Researcher: The target is DNMP kinase, and the site is a patch of its surface made of helices, a strand and loops. The binder is a 90-residue minibinder.

Target sequence: MQIVGLTGLPRSGKDTLANLMVARHSWIRMAYAEPLYEEVAEAFGVTVVQLLSNEWKTQPQARLVIDRCTDKEFFDVFEKAMDGDCLYRYNTSRTILQLWGTEYRRLSCRQSYWTEKMEQRIMEAYHNGHSRIVVSDVRVFLDGQGQPVYDEFECLDSLAFELGGSMKLVEVLREGTTSNGHSSDSRFPDHLIYAKLNNNRTPEELFFQAGKMGIVT

Starting binder: MSASERWIRGIRQQLEKLRGASDLREKLRYVRAIRRARRNPRFRAALAADSDDDSDEILSELDRGLEDGIRSAASSPEELRFLLEMAERA

Structure prediction before any mutation:
Amino acid sequence: MQIVGLTGLPRSGKDTLANLMVARHSWIRMAYAEPLYEEVAEAFGVTVVQLLSNEWKTQPQARLVIDRCTDKEFFDVFEKAMDGDCLYRYNTSRTILQLWGTEYRRLSCRQSYWTEKMEQRIMEAYHNGHSRIVVSDVRVFLDGQGQPVYDEFECLDSLAFELGGSMKLVEVLREGTTSNGHSSDSRFPDHLIYAKLNNNRTPEELFFQAGKMGIVT
Amino acid sequence: MSASERWIRGIRQQLEKLRGASDLREKLRYVRAIRRARRNPRFRAALAADSDDDSDEILSELDRGLEDGIRSAASSPEELRFLLEMAERA
């Protein structure tokens, strides 16, 4: 099993590289965020496409009201933890995804919730005869004490070893991208990074770098 | 093959790569990868489940194997000291 994890700031070109790996070398593309979007879409009766849109990420939506959520456990978490007015506010998809991903699933259910979902998907792909997986959204989180948590990296590294292969963490860089200071924008330490690729020219040149570094073989 | 046996096979494959490496960056990557696997809680749990009475002996054998692999791969006394130091860090 070969696993490539992509990390980098939003709009750095991680998806561009992942799509080329799928198209040219038969890699299976996955993302940690995929089950998160699916759960939220179902619970609010909306689509993943709507949740991904820039409009919904930046502008509060009438359909994203906690009181209308069909997941009773999510509702109960925020009823107890927040004032009652927050249950009726319009929220952006960014806000709901953060609350669902972190406060609900990681903190109120278990820290390993999303890594367990990824493990299940990788194990399924392995049993179906796939041996090449690219995960497009490997992140660093900060705990309540500001210390880095590398659980998404450690999940992939552990699975790759267990399945008789290796994991390569690849950082994709693009000029003009900036961090918003959020914990999800934290960078991995250099000693965990297999290669850094620069996405400042064409997708073809990005993919050529990946080939030269032995990432896509 | 048991889960612990798959982990051990993976570690031994990295040791073979370490012995064949000529570049210091490659050597360091293999040393760090072996160290992460050796200390991984999932490996520790699999080993305890599969070989409870033998776990400490198996871990000691892997630790000796890493040290021997580093001694075989190092191209100078300075590189040897550096790689051994990196293998001991948490």

Modeller: All structures and outcomes here are computed predictions about the interface, not measurements. Each design is compared with the parent, the best binder so far. The first parent is the starting binder, which has no reliable placement on the target.

Researcher: Judge Q14L, in the binder's first helix: does binding drop?

Modeller: No, predicted binding holds about steady. The leucine rests against target F161, but this hydrophobic contact brings no clear advantage, so Q14 stays.

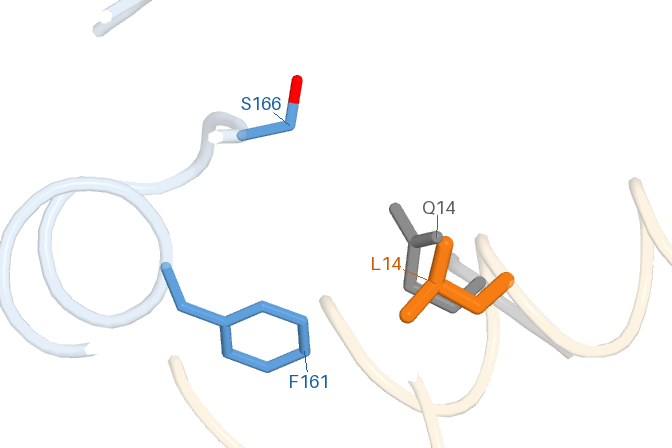
Q14L beside target F161 and S166, with the old side chain gray, the new one orange and target residues blue. Each close-up shows one of several predicted models, with close polar atoms joined by dashes; the text goes by what most predictions agree on, which may be fewer bonds.

Researcher: Is W7F, in the same helix, expected to keep, gain or lose binding?

Modeller: Likely to lose binding. The aromatic side chain shrinks, but neither version has a dependable pose, so contacts cannot explain the loss.

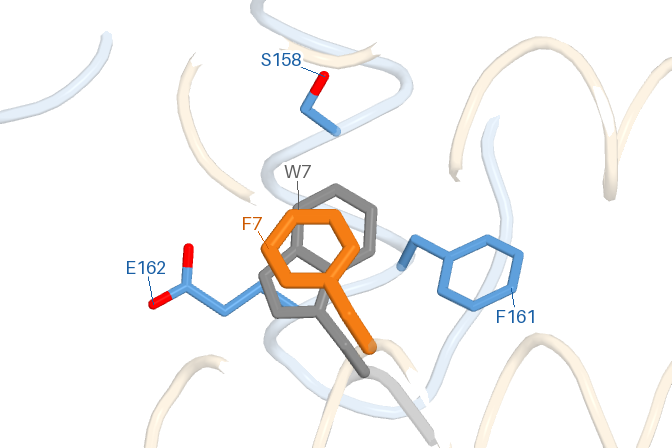
W7F with target S158, F161 and E162.

Researcher: Characterise the outcome of N40L, in a binder loop.

Modeller: Impaired binding is predicted. A polar amide gives way to a hydrophobic group, and the binder's placement remains uncertain, leaving the cause open.

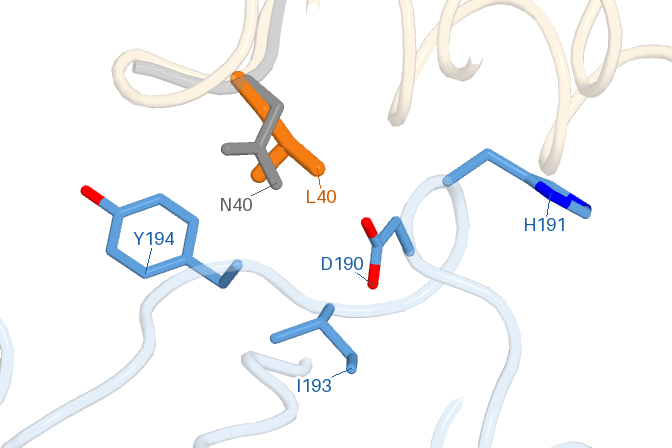
N40L near target D190, H191, I193 and Y194, with the parent overlaid on the variant's pose.

Researcher: Does binding drop with G10N, in the first helix?

Modeller: No, predicted binding climbs. The binder now has a defined pose, with N10 hydrogen bonding to the backbone of target F161 and G165 and lying against F161 and G164. Glycine has no side chain to make those bonds, and the short amide plausibly anchors the binder where a target helix runs into a loop. This becomes the parent.

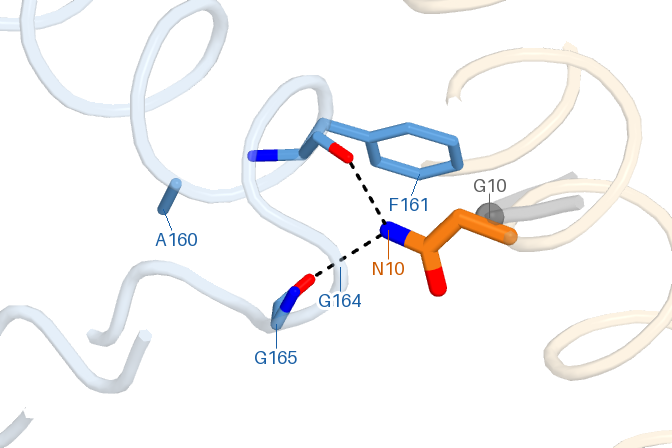
G10N with target A160, F161, G164 and G165.

Researcher: Should N10H keep, gain or lose binding?

Modeller: Likely to lose a great deal. The pose built around those backbone bonds is no longer reliable. Histidine can also hydrogen bond, but its bulkier ring probably cannot match asparagine's fit.

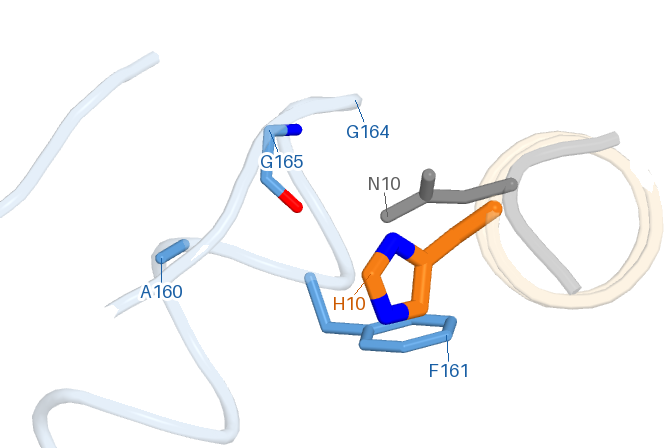
N10H overlaid on the parent's pose, with target A160, F161, G164 and G165.

Researcher: Characterise R42M, in the third helix.

Modeller: Severely impaired binding is predicted. Binder R42 forms salt bridges with target E119 and E162, and with methionine no convincing pose remains. A long but neutral side chain seems a poor partner for this acidic patch.

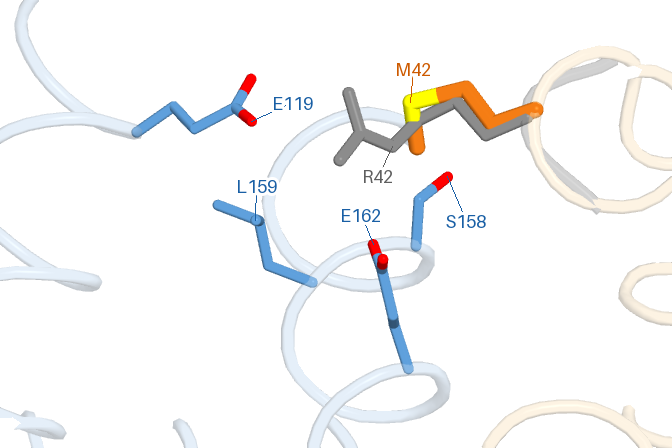
R42M overlaid on the parent's pose, with target E119, S158, L159 and E162.

Researcher: Judge R29F, in the second helix: does binding drop?

Modeller: No, modelled binding climbs sharply. The arginine touches target Y194 and hydrogen bonds to its backbone. Phenylalanine gives up that bond but lies across target S166, M167 and K168 as well as Y194. The ring probably covers this strand better, and it removes a positive charge near K168.

Elsewhere, binder R25 settles against target Y194 and M213, while binder N10 trades its backbone bond to target G165 for one to E162. This is the new parent.

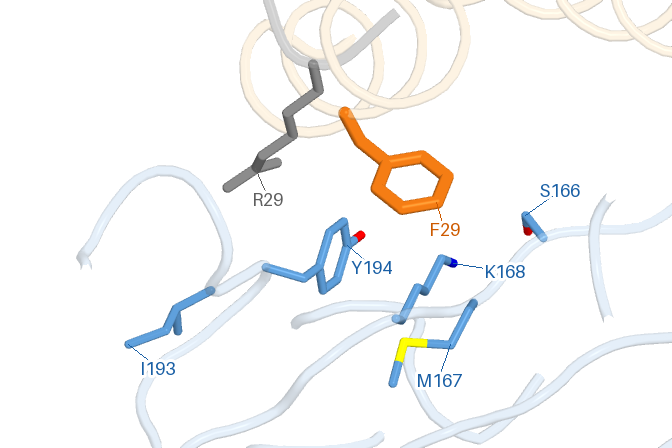
R29F with target S166, M167, K168, I193 and Y194.

Researcher: Is M86E, in the fifth helix, expected to keep, gain or lose binding?

Modeller: Likely to gain binding. Neither residue makes lasting contact with the target, so the contacts offer no explanation. The swap is carried forward.

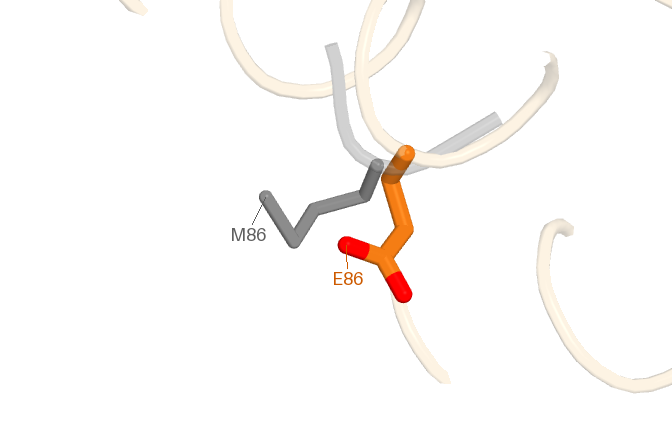
M86E, with no target residue close enough to draw.

Researcher: What is the outcome of D53V, in the fourth helix?

Modeller: Essentially unchanged binding is predicted. Neither aspartate nor valine consistently reaches the target, and the parent keeps D53.

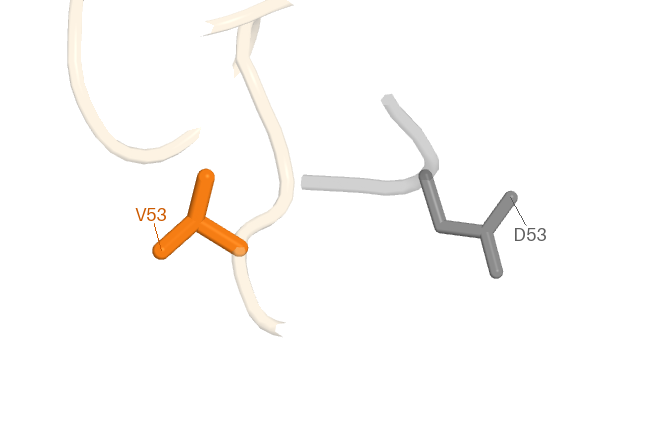
D53V, with the parent overlaid on the variant's pose and no target residue nearby.

Researcher: Does binding drop with R6N, in the first helix?

Modeller: Yes, it is predicted to drop. Binder R6 only grazes target E162, whereas N6 meets target Y150 in a different pose. A long, positive side chain near E162 may help favor the parent's orientation.

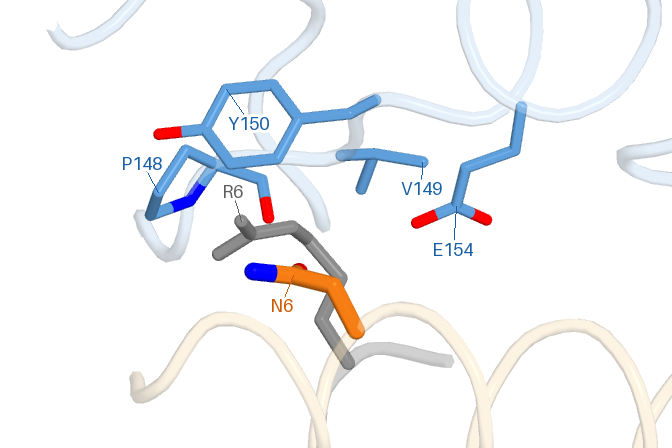
R6N near target P148, V149, Y150 and E154, with the parent overlaid on the variant's pose.

Researcher: Would R36G, in the second helix, keep, gain or lose binding?

Modeller: Likely to lose heavily. Binder R36 lies along target F153 and D157 and forms a salt bridge with D157. Glycine keeps none of this, and binder F29 also loses touch with target M167. Arginine seems to supply both charge pairing and packing, and glycine may loosen the helix too.

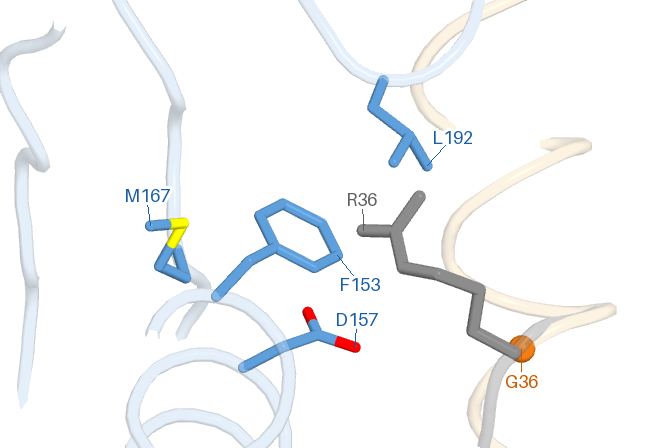
R36G with target F153, D157, M167 and L192.

Researcher: Characterise R32E, one turn earlier in that helix.

Modeller: Impaired binding is expected. Both side chains touch target H191. Binder R89 gains packing and a hydrogen bond with that histidine, but binder F29 loses contact with target S166. The charge reversal may disturb the ring's seating by more than the new bond repays.

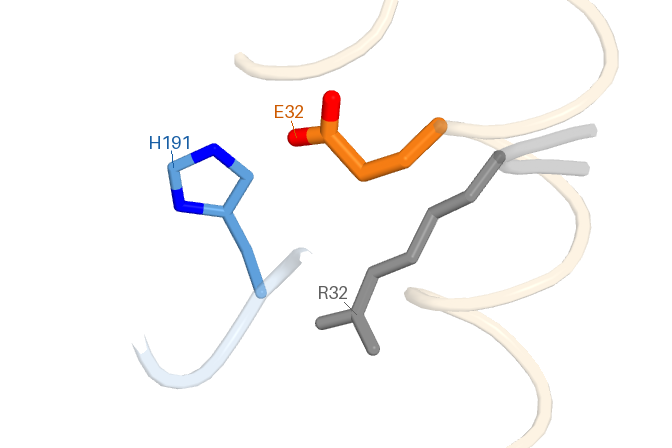
R32E with target H191.

Researcher: Judge R42A: does binding drop?

Modeller: Yes, predicted binding drops. Alanine loses the salt bridges to target E119 and E162 and makes no stable contact in their place. Since methionine also fares worse here, the missing positive charge is the likely common cause.

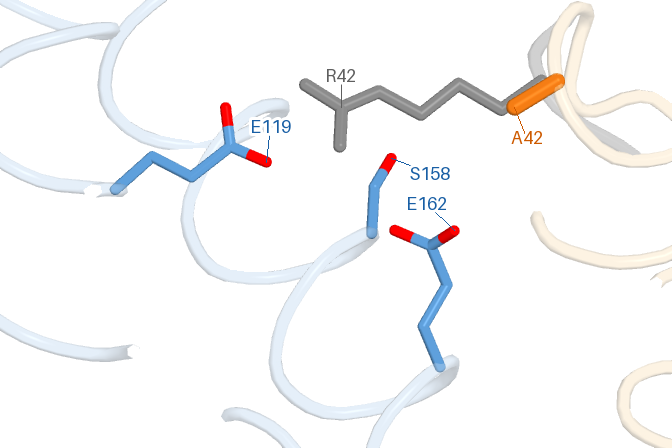
R42A with target E119, S158 and E162.

Researcher: Is A45R, in the third helix, expected to keep, gain or lose binding?

Modeller: Likely to gain binding. Neither side chain holds a contact with the target. Extra positive charge a turn from binder R42 might attract the acidic patch from a distance, but that is conjecture. This design becomes the parent.

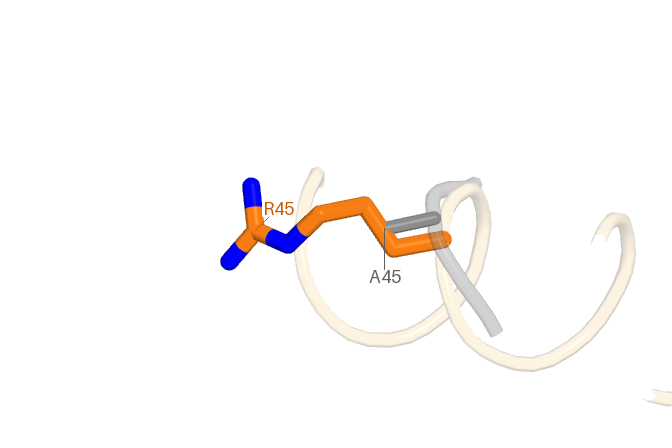
A45R, with no target residue close enough to draw.

Researcher: Characterise the outcome of F29M.

Modeller: Weaker binding is predicted. Methionine still reaches target K168 and Y194, but not S166 or M167, suggesting that a flexible chain covers the strand less well than a flat ring. Binder N10 gains a backbone bond to target E162 but stops touching G164. Binder R6 loses the salt bridge it makes to target E162 in this parent, and binder W7 parts from target S158.

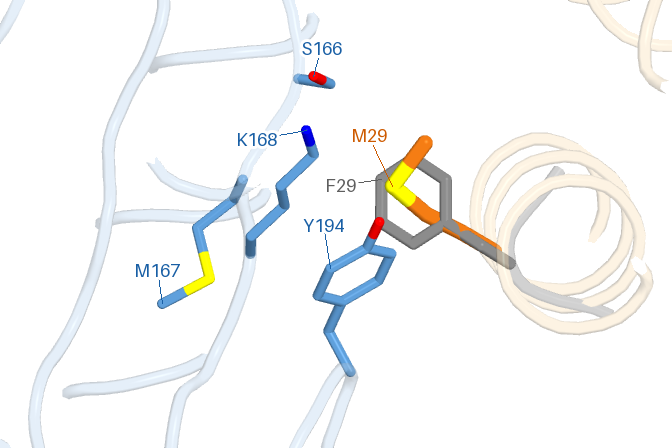
F29M with target S166, M167, K168 and Y194.

Researcher: Does binding drop with A37V, in the second helix?

Modeller: Yes, modelled binding drops. Both residues sit against target F161, but with valine, binder R6, W7 and N10 lose their respective contacts with target E162, S158 and G164. The branched side chain probably crowds a snug spot and nudges the first helix away.

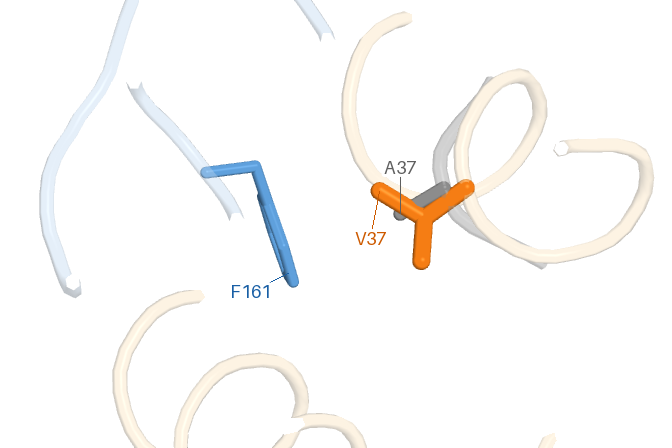
A37V with target F161.

Researcher: Which design is best overall?

Modeller: G10N+R29F+A45R+M86E. It has a confidently modelled interface and is predicted to bind far better than the start.

Its sequence: MSASERWIRNIRQQLEKLRGASDLREKLFYVRAIRRARRNPRFRRALAADSDDDSDEILSELDRGLEDGIRSAASSPEELRFLLEEAERA

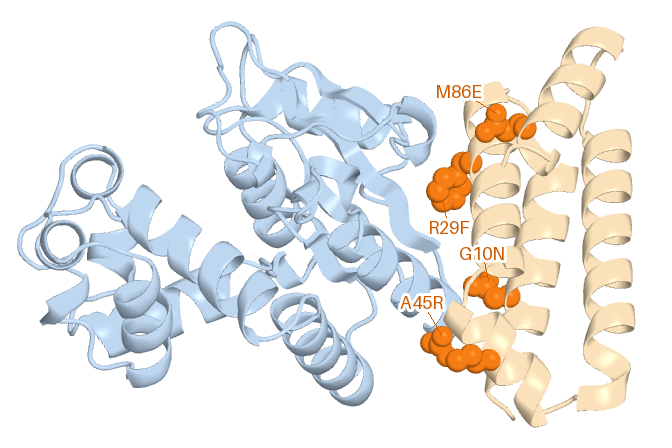
The whole complex, with the target pale blue, the binder pale orange and the side chains of G10N+R29F+A45R+M86E as orange spheres.

Researcher: What does this target want from a binder?

Modeller: The predictions favor surrounding target F161 with binder W7, I11, Q14 and a small A37, while a compact amide at binder position 10 bonds to the neighbouring target backbone. They favor an aromatic ring at binder position 29, spanning target S166 to K168 and Y194, with binder R25 alongside on target Y194 and M213.

The target's acidic residues are matched by binder arginines: R36 for D157, R42 for E119 and R6 for E162. Binder R32 rests on target H191, and binder N40 hydrogen bonds to target S158. Binder R45 and E86 are favored too, though without steady contacts.

The predictions argue against removing or reversing those interface charges, adding bulk at binder positions 10 or 37, shrinking W7, making N40 hydrophobic, or trading the F29 ring for a flexible chain.